The binder covered a face of the ribonuclease P protein component from a Chlorobiota bacterium, made up of a helix near the N terminus, neighbouring strands and an arginine-rich loop.

Target sequence: MVKLRPLKRRKEIQHLWEQGQRLTSAMMTVVVLYREGENKGDVGYVVSVPRRRVRQAVERNRLRRLMRAALCTAVKQMQSTEGDIPFRAVGLVWRGSEEKPVKRLRLWDILPQVRELLRRAWEGCL

Starting binder: QESADEAFKRFLESLLRALKRSGGANRRLYEAVRFFLDILDDYEDDEDEDDIDWRRIFRRILEQV

Structure prediction before any mutation:
């Protein structure tokens, strides 16, 4: 079972933003770094919610928790289906929500887009 | 007195507005600048991180456009 590890080191975060491949949906952009060789281990992650998109800190923190939960769920489901996870690191960057205010968002509103973004990233690896 | 970093962010915000007005002709550049401003903006809430080279990140993102 692969685990998600928050990226805390500045060089890891910078490397993800510099070298990661970006895929975009209506609500989020995903940024992925693929593994090289047989490097197996935890998947690094970062979740970003811009202040200009979500003004209240409490709402940003809640949304970060939702995005983390969605990412964890999606990665576990893909590992169950595909075996190996090709990602060394994954970033999620919030873009917005047209249908609901942020305070009403639930996991089921976010998870499908995270799953689809990761599926597209898997296809880019193959 | 505005710092160099504040001037850079203000320039990018102005650029983003101009790119939005130009429509689809500059869509890839618009999305790249928007993405960069989003990650930079969230960083300003993060109290620990002071050695990230944001100008290098922006340059790398632009190279992909």
């Amino acid at each position: 079972m692969v685990k998600l590890r928050p990226l805390k080191r500045r060089k890891e975060i910078q490397h993800l933003w510099e070298q990661g491949q970006r895929l975009t949906s209506a609500m989020m952009t995903v940024v992925v770094l693929y593994r090289e060789g047989e490097n197996k281990g935890d998947v690094g992650y970062v979740v970003s919610v811009p202040r200009r998109r979500v003004r209240q800190a409490v709402e940003r923190n809640r949304l970060r928790r939702l995005m983390r939960a969605a990412l964890c769920t999606a990665v576990k489901q893909m590992q169950s289906t595909e075996g190996d996870i090709p990602f060394r690191a994954v970033g999620l960057v919030w873009r917005g929500s047209e249908e609901k205010p942020v305070k009403r968002l639930r996991l089921w509103d976010i998870l499908p887009q995270v799953r689809e973004l990761l599926r597209r990233a898997w296809e880019g690896c193959l | 007195q505005e710092s160099a970093d504040e001037a850079f962010k203000r320039f990018l915000e102005s650029l983003l507005r101009a790119l939005k007005r130009s429509g689809g002709a500059n869509r890839r550049l618009y999305e790249a600048v928007r993405f960069f401003l989003d990650i930079l903006d969230d960083y300003e809430d993060d109290e620990d991180e002071d050695d990230i080279d944001w100008r290098r990140i922006f340059r790398r993102i632009l190279e992909q456009v």

All structures and binding effects described here were computed, and none is an experimental finding. The binder's second helix lay across the target's strands and its Pro50–Arg53 loop, while the following loop and third helix met the target's helix from Arg10 to Glu18. Each mutant was compared with the parent, the best design at that point.

The first mutant, with isoleucine in place of Leu12 and lysine in place of Arg60, was a keeper, predicted to bind better. Binder position 12, in the first helix, had no steady target contact before or after, and Lys60 rested against target Glu18 as the arginine had. The contacts did not explain the gain. Both edits were carried forward.

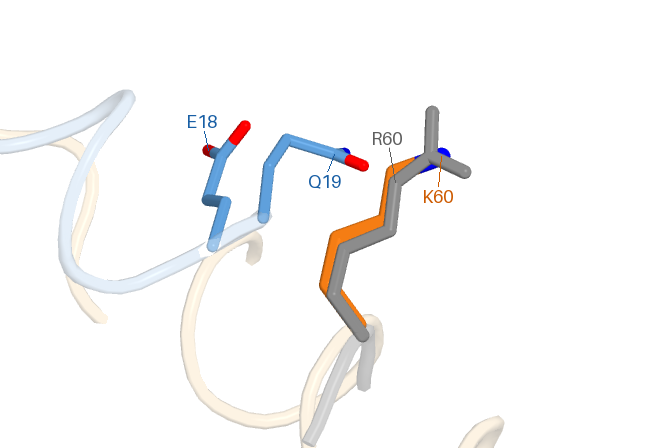
Lysine in place of binder Arg60 beside target Glu18 and Gln19, with the old side chain gray, the new one orange and target residues blue. In every panel, a dashed line is a polar contact in that particular model; the description keeps to bonds found in a majority of the models.

Valine in place of Ile39, with asparagine in place of Asp48, likely left complex formation unaffected. The smaller valine still packed against target Trp17 and Val93. Binder Asn48 hydrogen-bonded to target Arg10, which the aspartate had only grazed, but the parent stayed.

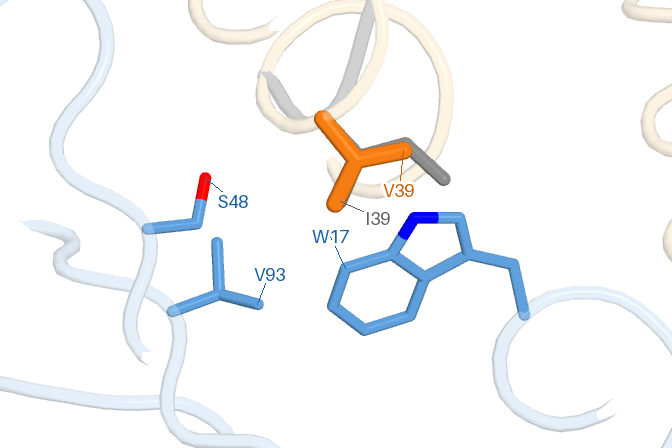
Valine in place of binder Ile39, with target Trp17, Ser48 and Val93.

Serine in place of Arg34, glycine in place of Asp45 and valine in place of Ile57 together seemed favorable to predicted binding. Binder Arg34, on the second helix, had sat close to target Arg52, Arg53 and Arg95, whereas serine hydrogen-bonded to Arg52 and Arg53. Position 45 had no steady contact either way, and Val57 kept target Gln14 and Glu18 but lost Trp17. Relief of charge repulsion was a plausible cause, though no edit was tested alone. This mutant became the parent.

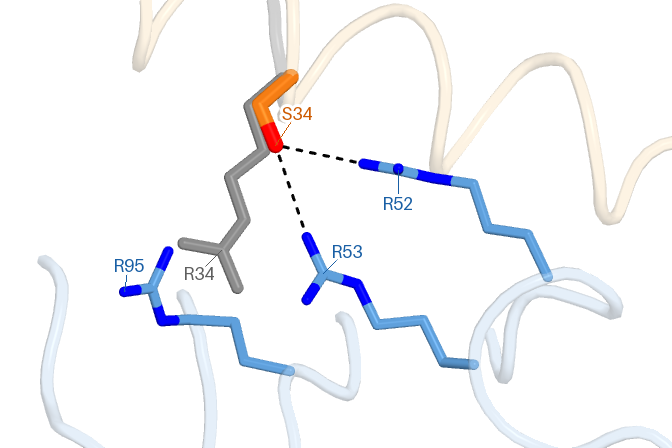
Serine in place of binder Arg34, with target Arg52, Arg53 and Arg95.

The mutant with glycine in place of Glu47 and arginine in place of Gln64 brought no predicted gain or loss. Binder position 47 stayed clear of the target. At the end of the third helix, the arginine gave up glutamine's hydrogen bond to target Arg22 and bonded instead to Gln21 and the backbone from Glu18 to Gly20, apparently an even exchange.

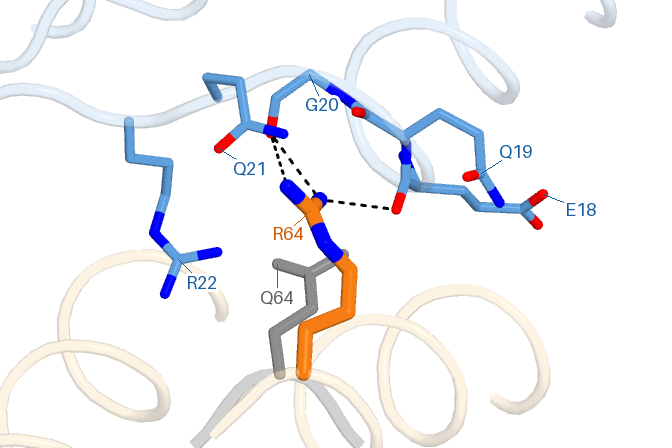
Arginine in place of binder Gln64, with target Glu18 through Arg22.

Leucine in place of Asp38, with phenylalanine in place of Asp41, likely disfavored complex formation strongly. Leu38 packed on target Pro50, Arg53 and Val93 but could not form the aspartate's salt bridges to Arg52 and Arg53. Phe41 lay against target Arg52 without the former hydrogen bonds to the backbone of Arg51 and Arg52. Binder Ser34 also lost its bonds to that Arg52, and Glu31 its salt bridge to target Arg95. Nonpolar packing seemed a poor substitute for acids beside this positive loop.

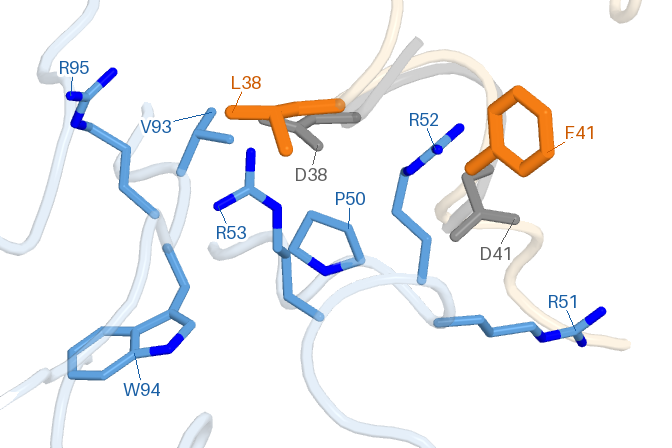
Leucine and phenylalanine in place of binder Asp38 and Asp41, with target Pro50 through Arg53 and Val93 through Arg95.

Histidine in place of Lys9, valine in place of Ile61 and arginine in place of Gln64 appeared inconsequential for predicted binding. Binder position 9 was off the interface, and position 61 only brushed target Trp17 and Arg22 with either side chain. This time the new arginine sat near the like charge of target Arg22 without hydrogen bonds, so its earlier contacts looked unreliable.

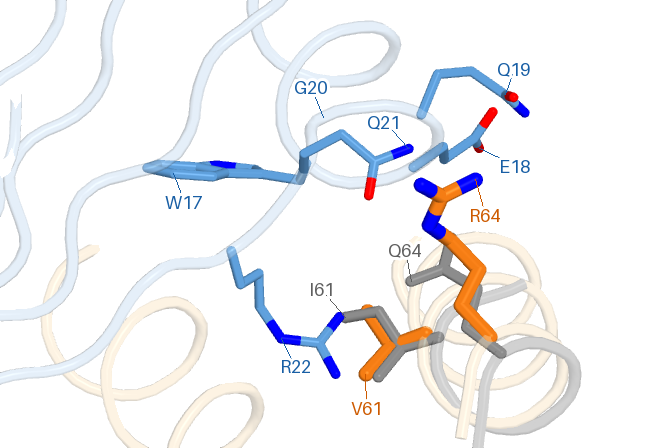
Arginine and valine in place of binder Gln64 and Ile61, with target Trp17 through Arg22.

The mutant with phenylalanine in place of Trp54 and arginine in place of Gln64 was modelled as neither gain nor loss. The smaller ring lost its packing on target Trp17, while the arginine bonded to the target backbone at Glu18 and Gly20, again close to Arg22. The tryptophan pairing therefore seemed dispensable.

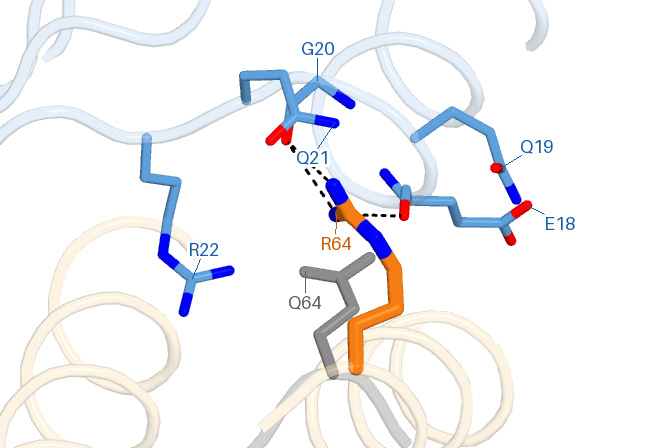
Arginine in place of binder Gln64, shown with target Glu18 through Arg22.

Valine in place of Ile39, glutamine in place of Asp48 and glutamate in place of Arg56 likely made no difference to complex formation. Val39 again kept its packing. Gln48 lost the salt bridge that this parent made to target Arg10, and Glu56 turned a salt bridge with target Glu18 into a meeting of like charges. Neither ion pair appeared essential.

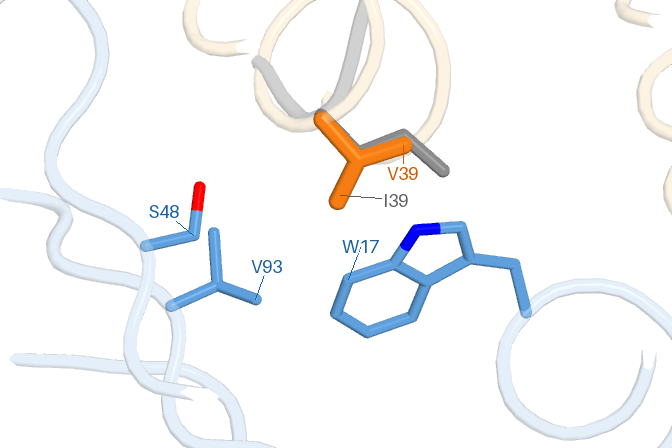
Valine in place of binder Ile39, beside target Trp17, Ser48 and Val93.

Valine in place of Tyr43, arginine in place of Val57 and arginine in place of Lys60 seemed highly unfavorable to predicted binding. The mutant could not be placed confidently on the target, so there were no new contacts to read. In the parent, Tyr43 had hydrogen-bonded to target Arg10 and Val57 had packed on Gln14 and Glu18. Since the starting binder had accommodated Arg60, the lost ring or the long, charged side chain at 57 was the likelier cause.

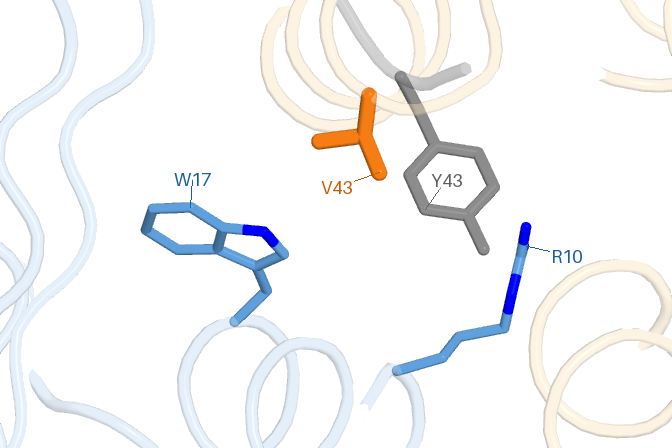
Valine in place of binder Tyr43, with target Arg10 and Trp17.

The mutant with isoleucine in place of Asp38 and phenylalanine in place of Arg56 was dropped, predicted to bind far worse. Ile38 packed on target Pro50 and Val93, but the salt bridges to Arg52 and Arg53 vanished, as did binder Ser34's hydrogen bonds to them. Phe56 touched target Glu18 without a salt bridge. Because an earlier mutant had tolerated losing that bridge, suspicion fell mainly on position 38.

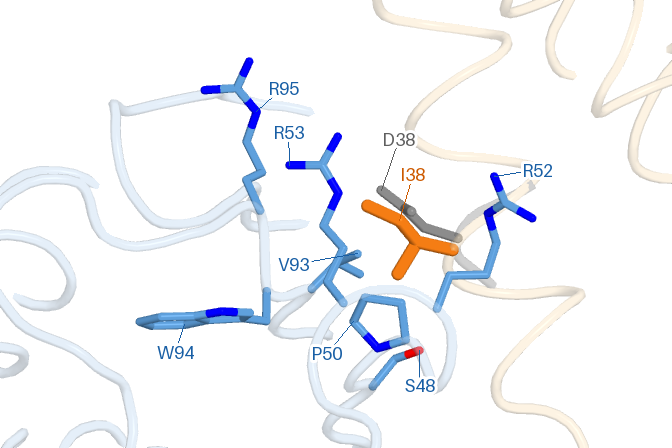
Isoleucine in place of binder Asp38, with target Ser48, Pro50, Arg52, Arg53 and Val93 through Arg95.

Threonine in place of Glu31, isoleucine in place of Leu37 and tyrosine in place of Lys60 likely left complex formation as it was. Thr31 gave up the salt bridge to target Arg95, Ile37 still packed on Arg52, and Tyr60 covered Gln19 as well as Glu18. These binder positions seemed to allow some variety.

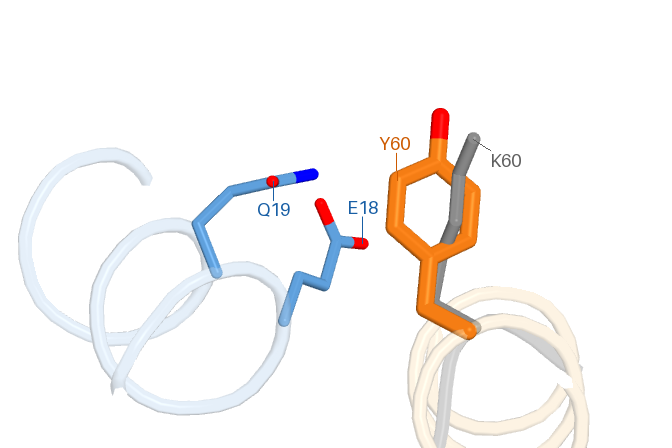
Tyrosine in place of binder Lys60, with target Glu18 and Gln19.

Phenylalanine in place of Tyr43, with glycine in place of Asp46, appeared to be of no consequence for predicted binding. Lacking the hydroxyl, Phe43 exchanged a hydrogen bond to target Arg10 for packing on Arg10, Ile13 and Trp17. Gly46 lost a salt bridge to the same arginine. Set beside the valine mutant, this suggested that the ring at 43 mattered more than its hydroxyl.

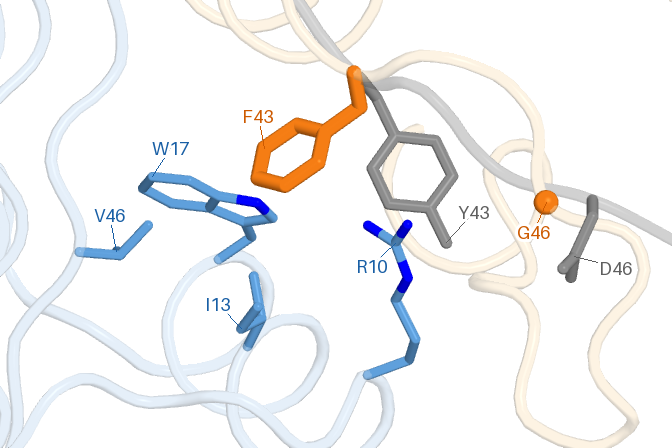
Phenylalanine and glycine in place of binder Tyr43 and Asp46, with target Arg10, Ile13, Trp17 and Val46.

The mutant with methionine in place of Phe35 and glutamate in place of Asp46 came out level with the parent in predicted binding. Met35 lost target Trp17 but still packed on Arg22, Thr29, Val31 and Val93, so a flexible hydrophobic side chain apparently served on these strands. Glu46 preserved the salt bridge to target Arg10.

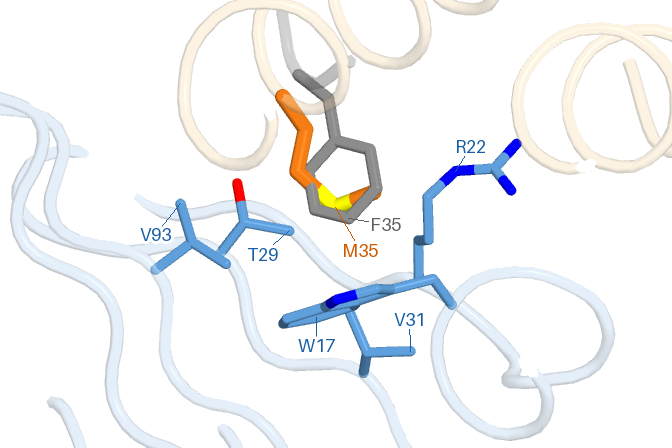
Methionine in place of binder Phe35, with target Trp17, Arg22, Thr29, Val31 and Val93.

Glutamine in place of Asp46, with valine in place of Ile61, likely had no bearing on complex formation. Neutral Gln46 made only glancing contact with target Arg10, and Val61 remained at the fringe of Trp17 and Arg22. Other acids in the binder's loop may have made this charge redundant.

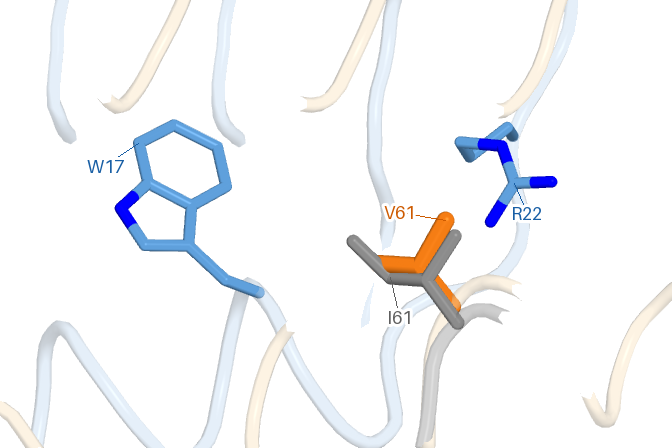
Valine in place of binder Ile61, with target Trp17 and Arg22.

Valine in place of Asp38, glutamate in place of Asp42 and lysine in place of Arg56 seemed very unfavorable to predicted binding. Glu42 retained the hydrogen bond to target Ser48 and the salt bridge to Arg64, and Lys56 still touched Glu18, though without a salt bridge. Val38 packed on target Pro50 and Val93, but the bonds from binder positions 38 and 34 to Arg52 and Arg53 were gone. This again implicated the loss of Asp38.

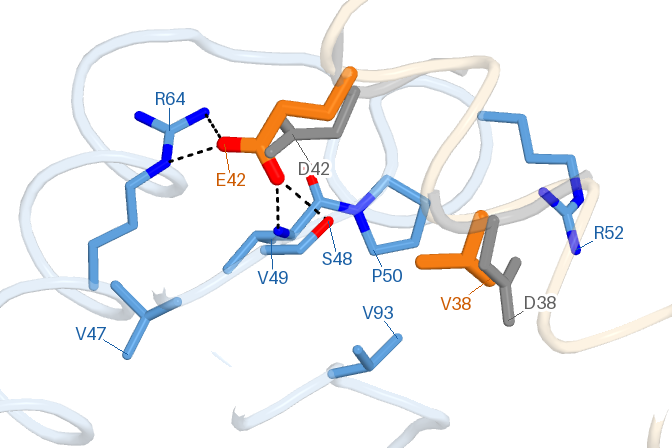
Glutamate and valine in place of binder Asp42 and Asp38, with target Val47 through Pro50, Arg52, Arg64 and Val93.

The mutant with tryptophan in place of Asp41 and proline in place of Asp42 was dropped, predicted to bind worse. Trp41 only skimmed target Arg51 and made no bonds to the loop's backbone. Pro42 lost the hydrogen bond to target Ser48 and the salt bridge to Arg64, and may also have strained the binder's helix. The two effects could not be separated.

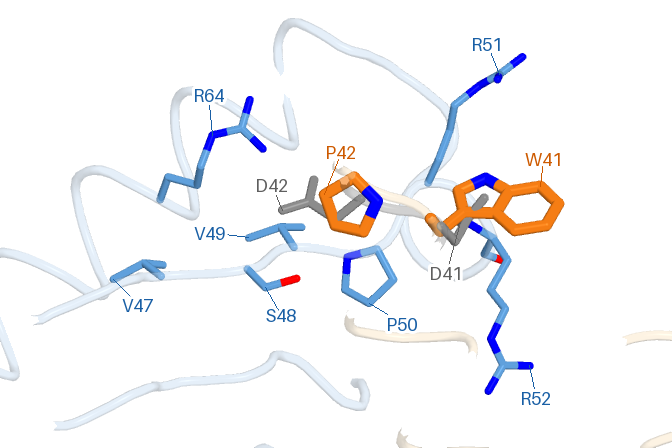
Proline and tryptophan in place of binder Asp42 and Asp41, with target Val47 through Arg52 and Arg64.

The best design overall was the third mutant, which carried Ile12, Ser34, Gly45, Val57 and Lys60. It was predicted to bind better than the starting binder, with a confidently modelled interface.

Final binder: QESADEAFKRFIESLLRALKRSGGANRRLYEAVSFFLDILDDYEGDEDEDDIDWRRVFRKILEQV

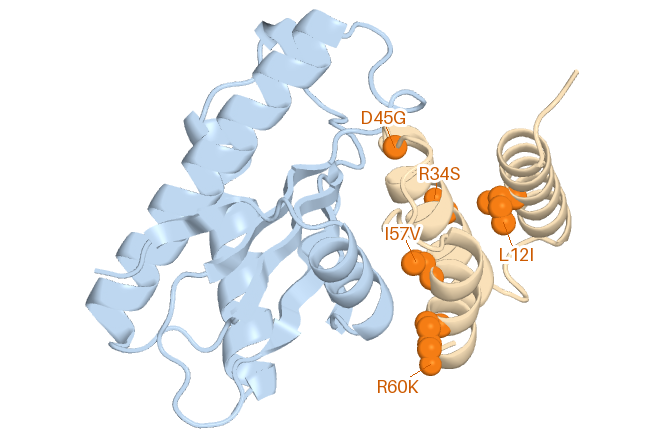
The final complex, with the target pale blue, the binder pale orange and side chains that differ from the start as orange spheres.

The predictions favored acidic and small polar side chains facing the target's arginine-rich loop. Binder Asp38 had the strongest case, since every mutant with a hydrophobic residue there fared far worse, although each carried other edits. Asp41 and Asp42 were best kept for their bonds to the target's loop backbone, Ser48 and Arg64, and serine at 34 seemed to suit this surface better than arginine.

Beside that polar patch, the predictions favored hydrophobic side chains at binder positions 35 and 39, over target Val93 and its neighbours, and tentatively an aromatic ring at 43 and a compact nonpolar residue at 57. Binder positions 31, 46, 48, 60, 61 and 64 tolerated change. The main thing to avoid was trading the second helix's aspartates for hydrophobic residues or proline, even where that offered new packing.